# Substitutions in a minibinder against a ParB-like nuclease domain protein

The target is a ParB-like nuclease domain protein from Samistivirus.

Target sequence: MAKVSVAKLIESAIFNDAEAKGHTTWQMLEEKFDDLFIGNPTFLESIQADGIQTPIMYQPDENKVYEGHHRILCAWLLNIEDIEYTTEWYVQFDEAEICLFE

Starting binder sequence: MTKEEKLAKMSKAELRKHIEKLKRQLAILQKLRAQDIAEAERLIAAGKTGSPEYKDTMNRIRFYKGGIEKIKNKIELAKEFLAQ

A model of the two together, with the target as the first chain:
């Protein structure tokens, strides 16, 4: 199972939705924080209990994240060093069953 | 629905539970930020302020400050509705 450094993603990766909007990574992370932590006050407790169950969609040759933005934010805030990724495109399942976000 | 509209529909018991949950989130974030501040101090003492670890730690400390402020504001808003 392939893994990538969360800190390196935050520092340098292209996030597809931020790129499309002309937003910085920081602006994108603040938006995801607002969506998850402010809107769902029990979310942080859920992540601490259940962890991150689904690999992100990340293309290392492009250094670009296509899915998993909320999972990356949570990993970063919880000081999780690495996150699993796949280069395969998948149909996104209901996040409530695996992860509430992305 | 806006934050104010959601709060206006809550009973006093629901408002108290909501405030309690927000306070737990705040305490968790403050603890995580304090841990990062301690890590930054350790890295300074080790002479590693030019390291990627230090940069990442400082970025996270700044990010937590913003989130903590937003949650504090949400708690104060909920307390205003509770006092009505």
């Amino acid at each position: 199972m392939a893994k990538v450094s969360v800190a390196k993603l935050i520092e340098s990766a292209i996030f597809n939705d931020a790129e499309a909007k002309g937003h910085t990574t920081w602006q994108m992370l603040e938006e995801k924080f607002d969506d998850l932590f402010i809107g769902n006050p029990t979310f942080l407790e859920s992540i601490q209990a259940d962890g991150i169950q689904t690999p992100i969609m990340y293309q290392p040759d492009e250094n670009k994240v296509y899915e998993g933005h909320h999972r990356i934010l949570c990993a970063w805030l919880l000081n999780i060093e690495d996150i699993e990724y796949t280069t395969e495109w998948y149909v996104q399942f209901d996040e409530a069953e695996i992860c509430l976000f992305e | 629905m806006t934050k104010e509209e959601k709060l206006a529909k809550m009973s006093k018991a629901e408002l108290r539970k909501h405030i309690e949950k927000l306070k737990r989130q705040l305490a968790i974030l403050q603890k995580l930020r304090a841990q990062d501040i301690a890590e930054a101090e350790r890295l300074i003492a080790a002479g590693k302020t030019g390291s990627p670890e230090y940069k990442d730690t400082m970025n996270r400390i700044r990010f937590y400050k913003g989130g903590i402020e937003k949650i504090k504001n949400k708690i104060e808003l909920a307390k205003e509705f509770l006092a009505q």

All structures and outcomes here are computed predictions that have not been checked by measurement.

Round 1. Which way does predicted binding move when binder lysine 21 changes to glutamate? Result: Upward, it improves. In the binder's second helix, Lys21 only grazes target Pro41 and Thr42, whereas glutamate rests against Pro41. The closer fit may explain the gain, though the reversed charge could also contribute. This variant becomes the parent sequence, the best design so far and the basis for the next substitution.

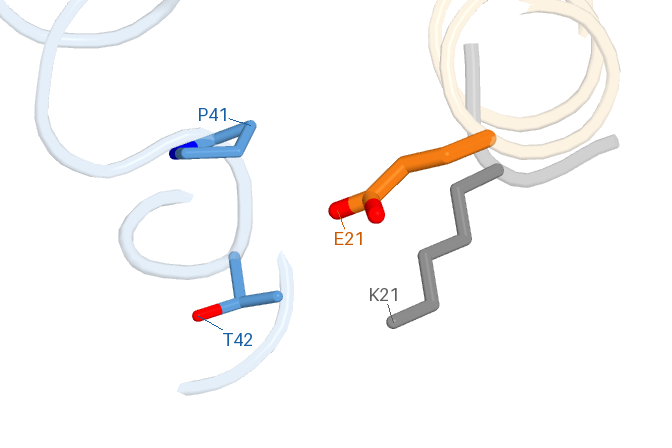
Lysine 21 to glutamate, with the old side chain in gray, the new one in orange, and target Pro41 and Thr42 in blue. Only one of the repeated predictions is pictured each time, with dashes for its possible hydrogen bonds; a bond that most other predictions lack is treated as absent in the text.

Round 2. Is aspartate 56 to valine better, worse or the same for binding, compared with the parent sequence? Result: Far worse, by prediction. Asp56, in the binder's third helix, hydrogen bonds to target Trp76. Valine's side chain cannot accept that bond, which may be why the variant has no reliably modelled position on the target. Aspartate stays.

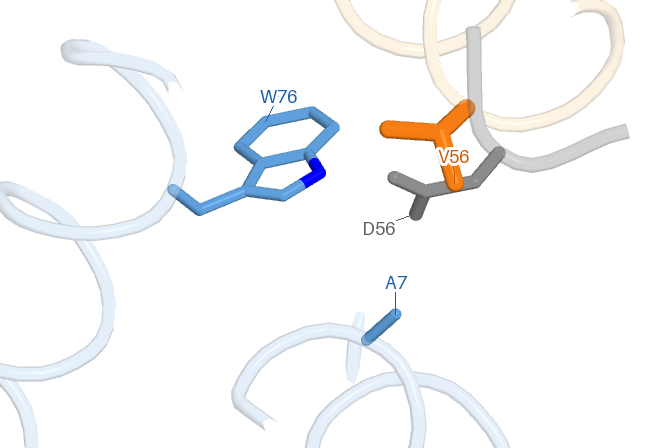
Aspartate 56 to valine, shown with target Ala7 and Trp76.

Round 3. Is aspartate 56 to tryptophan bad news for the binder? Result: Yes, predicted binding is much poorer. Again no trustworthy complex emerges. A small branched side chain and a large ring both fall short, suggesting that what matters is aspartate's ability to accept a hydrogen bond from target Trp76. The parent sequence is unchanged.

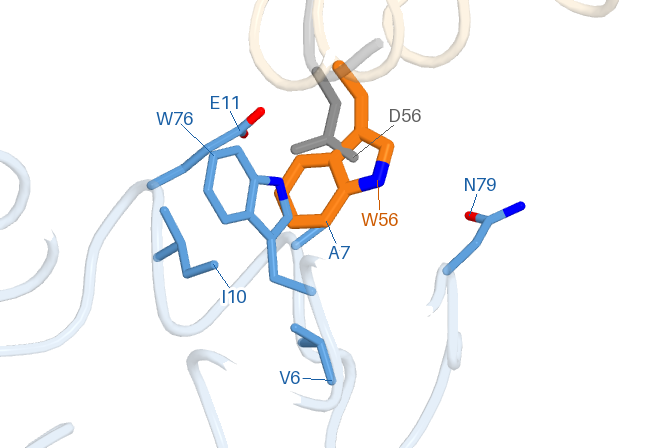
Aspartate 56 to tryptophan, shown with target Val6, Ala7, Ile10, Glu11, Trp76 and Asn79.

Round 4. Does isoleucine 28 to leucine strengthen, weaken or preserve binding? Result: Strengthens it, by this estimate. On the binder's second helix, Ile28 lies against target Glu45, while leucine meets target Leu44 and Gln48. Leucine branches farther from the backbone, which may suit this surface better. Elsewhere, binder Lys3 and Lys6 gain contact with target Ile38, and binder Leu32 leaves target Leu78. Leucine is carried forward.

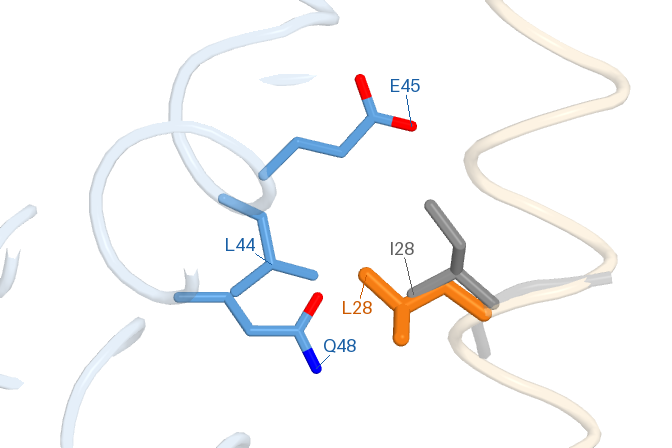
Isoleucine 28 to leucine, shown with target Leu44, Glu45 and Gln48.

Round 5. In which direction does phenylalanine 63 to isoleucine move binding? Result: Sharply downward, in the prediction. From the binder's third helix, Phe63 nestles among target Trp26, Leu29, Glu30, Phe33, Leu73, Trp76 and Leu77. Isoleucine is also hydrophobic, but probably cannot fill this largely nonpolar pocket as a flat ring does. The variant cannot be placed with confidence and is dropped.

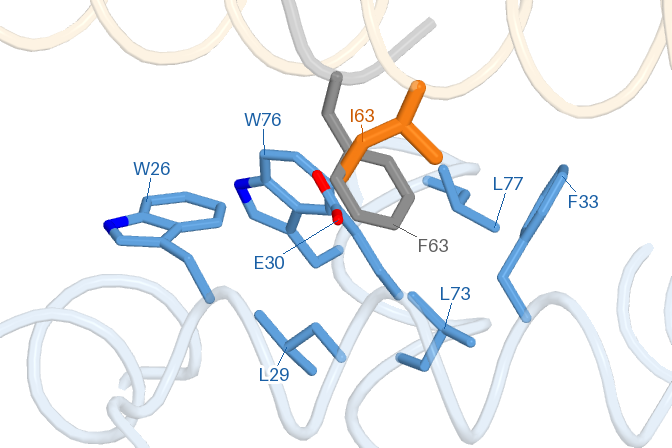
Phenylalanine 63 to isoleucine, with target residues including Trp26, Phe33, Leu73 and Trp76.

Round 6. Is the arginine 62 to lysine variant better than the parent sequence, worse or the same? Result: About the same in predicted binding. Either side chain reaches from the binder's third helix to lean on target Trp26, so arginine's particular head group seems unnecessary. A hydrogen bond appears between binder Asp36 and target Asn79 without a clear benefit. Arginine remains.

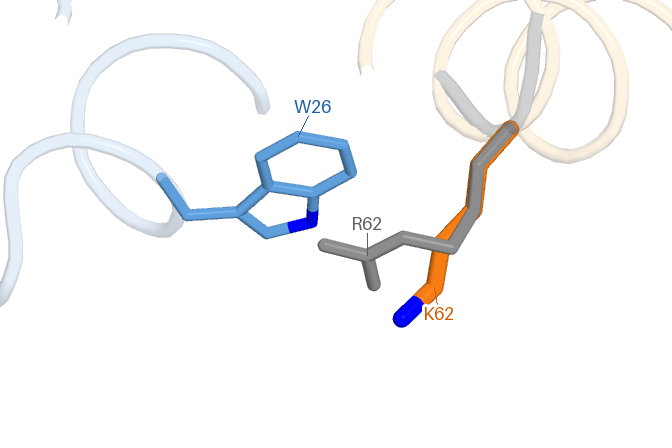
Arginine 62 to lysine, shown with target Trp26.

Round 7. Does arginine 60 to serine spell trouble for binding? Result: Yes, a large loss is predicted. Arg60, on the binder's third helix, lies against target Trp76 and hydrogen bonds to target Asn79. Serine is probably too short to do both jobs, and the variant settles into no convincing arrangement with the target. The parent sequence keeps arginine.

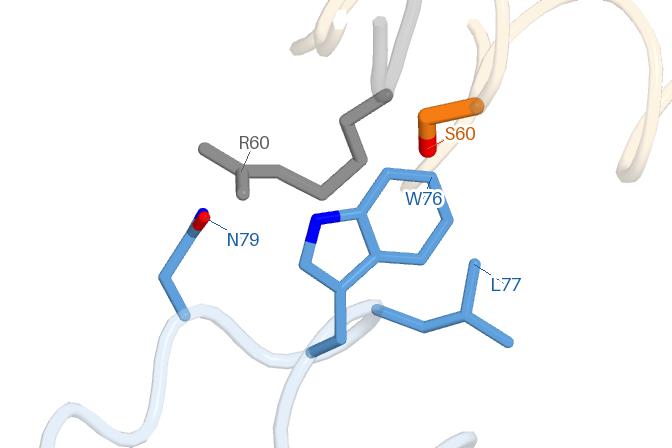
Arginine 60 to serine, shown with target Trp76, Leu77 and Asn79.

Round 8. Is glutamine 25 to lysine expected to strengthen, weaken or preserve binding? Result: Weaken it, by this estimate. Gln25, in the binder's second helix, touches target Phe37 and Pro41 and hydrogen bonds to the Pro41 backbone. Lysine keeps the packing but loses the bond. The salt bridge from binder Arg24 to target Glu45 also goes, as do the contacts of binder Lys3 and Lys6 with target Ile38. These losses seem to outweigh a new hydrogen bond from binder Asp36 to target Asn79, and lysine is set aside.

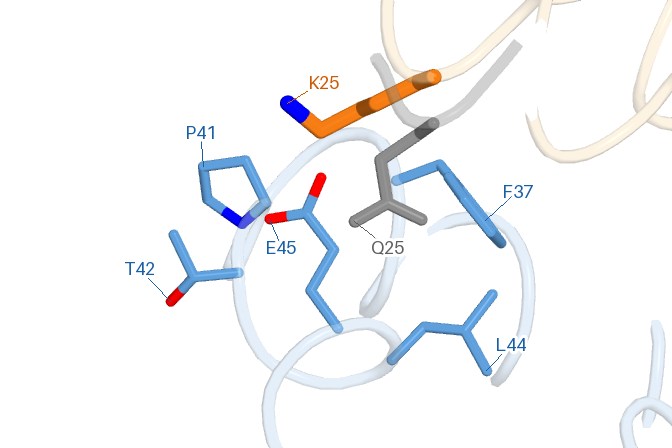
Glutamine 25 to lysine, shown with target Phe37, Pro41, Thr42, Leu44 and Glu45.

Round 9. Which way does binding go with phenylalanine 63 to arginine? Result: Downward, with a steep predicted decline. The substitution replaces the ring seated among target Trp26, Phe33, Trp76 and their neighbors with a charged group that is costly to bury. As with isoleucine, no dependable complex is modelled, suggesting that the pocket needs both a nonpolar surface and the shape of a ring. Phenylalanine stays.

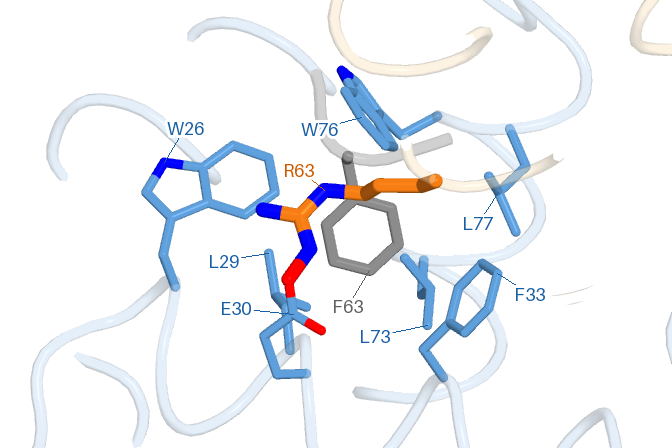
Phenylalanine 63 to arginine, with target residues including Trp26, Glu30, Phe33 and Trp76.

Round 10. How does leucine 29 to phenylalanine compare with the parent sequence? Result: Predicted binding is far worse. Binder Leu29, in the second helix, contacts target Phe33 and Leu44, and the ring adds target Phe37. Binder Asn59 also gains target Trp26 and Trp76, but binder Arg62 loses target Trp26 and binder Phe63 loses target Leu77. The extra bulk may disturb how the third helix sits. Leucine is retained.

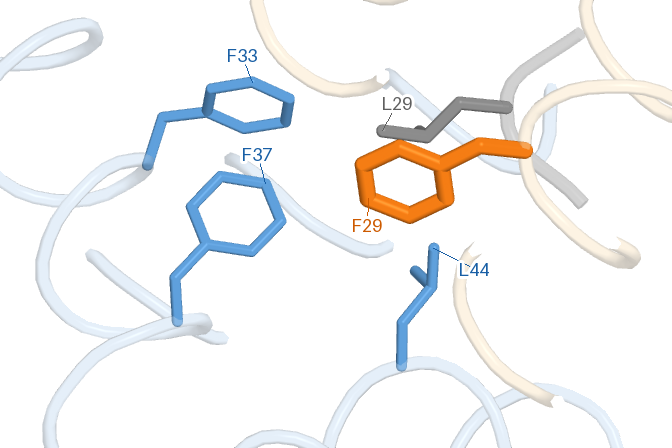
Leucine 29 to phenylalanine, shown with target Phe33, Phe37 and Leu44.

Round 11. Is asparagine 59 to isoleucine bad news for binding? Result: Yes, very bad news in the prediction. Asn59, on the binder's third helix, only brushes target Trp26 and Trp76, yet with isoleucine the binder's placement becomes uncertain. Such light contacts do not explain so large a loss. Asparagine stays.

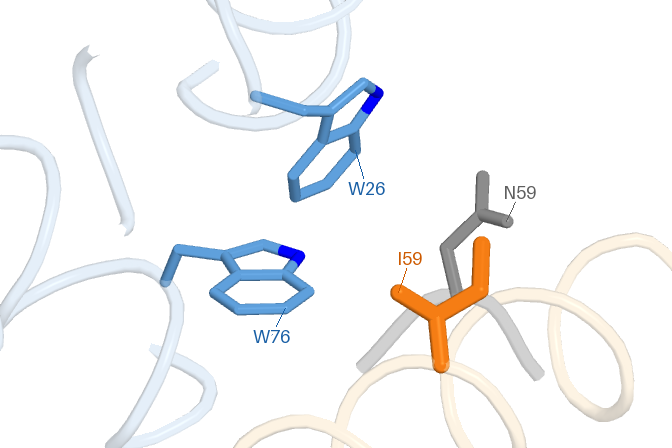
Asparagine 59 to isoleucine, shown with target Trp26 and Trp76.

Round 12. Does glutamine 25 to phenylalanine strengthen, weaken or preserve binding? Result: Strengthens it greatly, by this estimate. The ring gives up the hydrogen bond to the target's Pro41 backbone, but still meets target Phe37 and Pro41 and extends to Phe33, Leu36 and Leu44. Covering this hydrophobic patch probably more than repays the lost bond. Binder Leu28, Leu32 and Asp36 also pick up target Glu45, Leu78 and Asn79, respectively, while binder Lys3 leaves target Ile38. Phenylalanine joins the parent sequence.

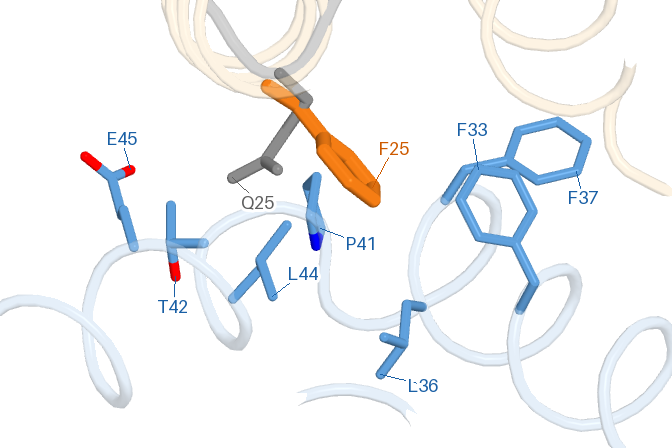
Glutamine 25 to phenylalanine, with target residues including Phe33, Leu36, Phe37, Pro41 and Leu44.

Round 13. In which direction does glutamate 21 to isoleucine shift binding? Result: Downward, predicted binding deteriorates. In the current parent sequence, binder Glu21 rests on both target Pro41 and Thr42. Isoleucine keeps only Pro41, perhaps because it suits the polar threonine less well. Binder His18, Leu28 and Lys70 also lose target Pro41, Gln48 and Phe33, respectively, although binder Arg24 adds packing against target Glu45. Glutamate is kept.

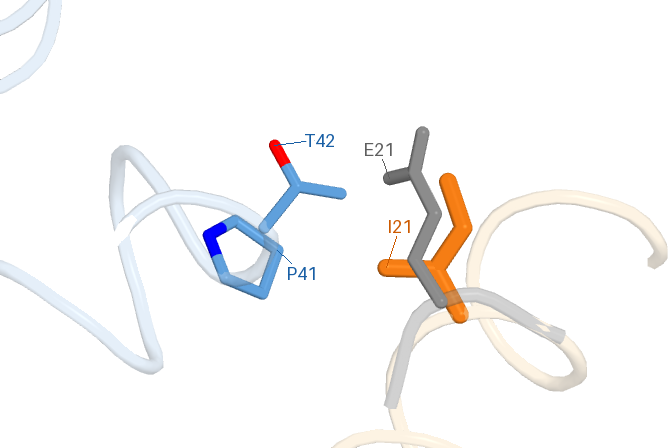
Glutamate 21 to isoleucine, shown with target Pro41 and Thr42.

Round 14. Is the tyrosine 64 to glutamine variant better than the parent sequence, worse or the same? Result: Better in predicted binding. Tyr64, in the binder's third helix, presses against target Leu77 and hydrogen bonds to its backbone, while glutamine hardly reaches it. The contacts therefore do not account for the improvement. Glutamine is carried forward.

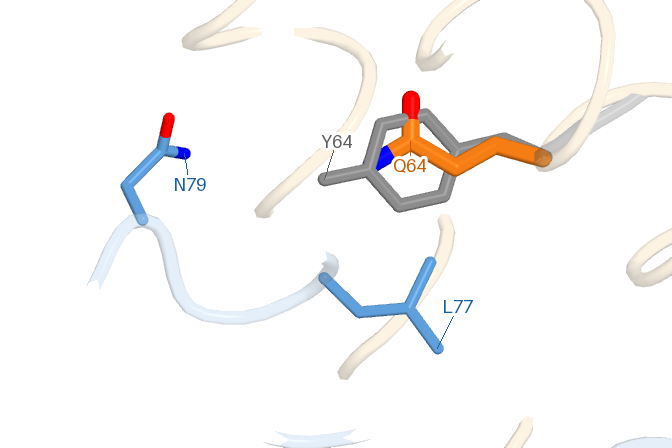
Tyrosine 64 to glutamine, shown with target Leu77 and Asn79.

Round 15. Does phenylalanine 25 to tyrosine hurt binding? Result: Yes, it is predicted to be weaker. Tyrosine still meets target Phe33, Phe37, Pro41 and Leu44 but loses Leu36, so its hydroxyl may sit poorly in this nonpolar patch. Binder Lys74 also loses its hydrogen bonds to the backbone of target Phe37 and Ile38, although binder Leu22 and Lys3 gain contact with those residues, respectively. Phenylalanine remains.

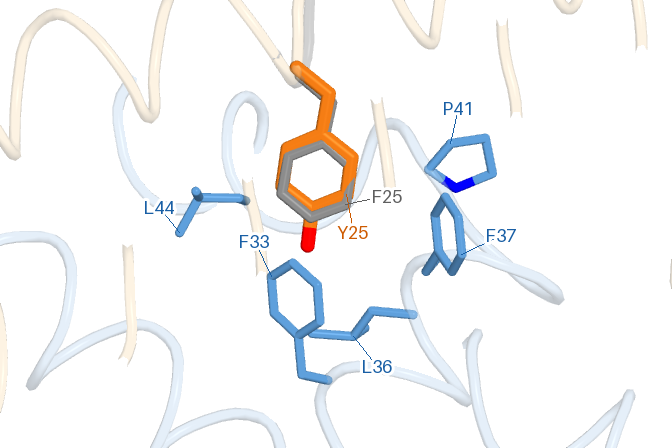
Phenylalanine 25 to tyrosine, shown with target Phe33, Leu36, Phe37, Pro41 and Leu44.

Round 16. Is arginine 60 to tyrosine expected to strengthen, weaken or preserve binding? Result: Weaken it greatly, by this estimate. Binder Arg60 now lies against target Trp76 and Leu77 and hydrogen bonds to target Asn79. Tyrosine retains only the Trp76 contact, and binder Asp56 loses its bond to that tryptophan. Together with serine, this suggests a need for arginine's long, flexible chain and hydrogen-bonding tip. Arginine stays.

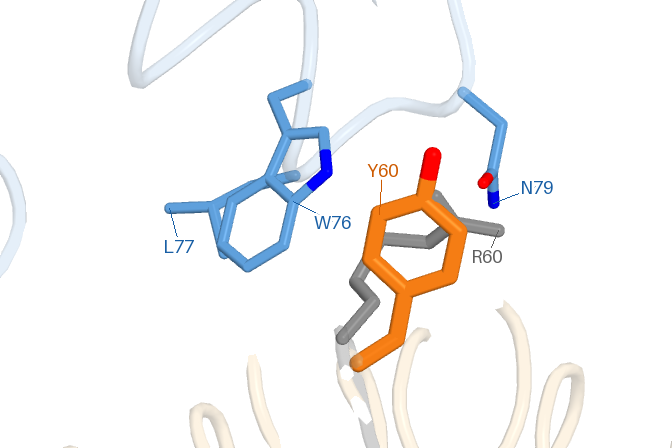
Arginine 60 to tyrosine, shown with target Trp76, Leu77 and Asn79.

Round 17. Which way does binding move with arginine 62 to isoleucine? Result: Neither way, with little predicted change. Isoleucine leans on target Trp26 as arginine and lysine do, so this contact apparently needs no positive charge. Binder Lys3 regains target Ile38 without an evident advantage, and the parent sequence is unchanged.

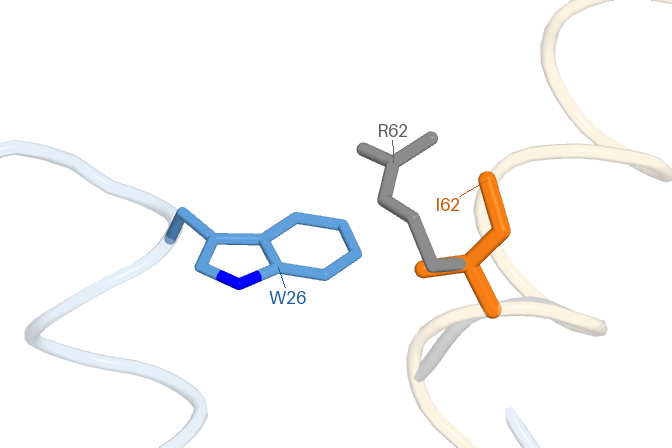
Arginine 62 to isoleucine, shown with target Trp26.

The best design overall is the one from round 14, combining lysine 21 to glutamate, glutamine 25 to phenylalanine, isoleucine 28 to leucine and tyrosine 64 to glutamine. It is predicted to bind far better than the starting binder, and its interface is modelled with confidence.

Final binder sequence: MTKEEKLAKMSKAELRKHIEELKRFLALLQKLRAQDIAEAERLIAAGKTGSPEYKDTMNRIRFQKGGIEKIKNKIELAKEFLAQ

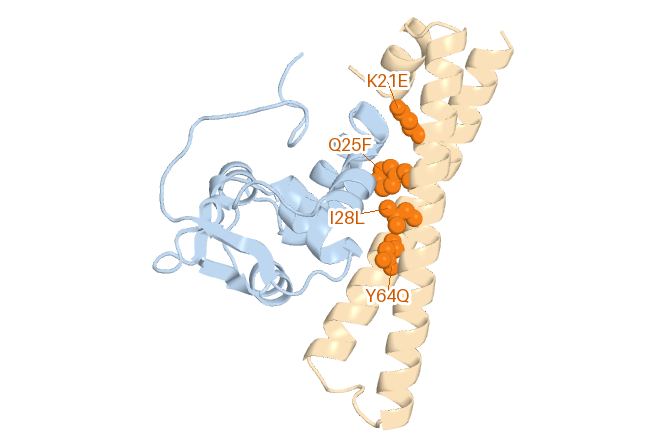
The whole final complex, with the target in pale blue, the binder in pale orange and the side chains that differ from the start as orange spheres.

What does this target want from a binder? The predictions favor two phenylalanine anchors. Binder Phe63 fills the pocket around target Trp26, Phe33 and Trp76, while binder Phe25 covers target Phe33, Leu36, Phe37, Pro41 and Leu44. Leucines at binder positions 28 and 29 support this packing, and glutamate is the preferred residue of those tried at position 21, beside target Pro41 and Thr42.

The predictions also favor keeping the hydrogen bonds from binder Asp56 to target Trp76 and from binder Arg60 to target Asn79. Binder Arg24 and Lys70 form salt bridges with target Glu45 and Asp34, and binder Lys74 bonds to the target's backbone, though no substitution tests these directly. In the binder, asparagine at 59 and glutamine at 64 are favored for reasons the contacts leave open, while position 62 tolerates arginine, lysine or isoleucine.

The changes to avoid in the binder, by these predictions, are losing the ring at 63, enlarging 29 to phenylalanine, putting hydrophobic side chains at 56 or isoleucine at 59, and trading Arg60 for serine or tyrosine. At position 25, even adding a hydroxyl to the phenylalanine ring is expected to weaken binding.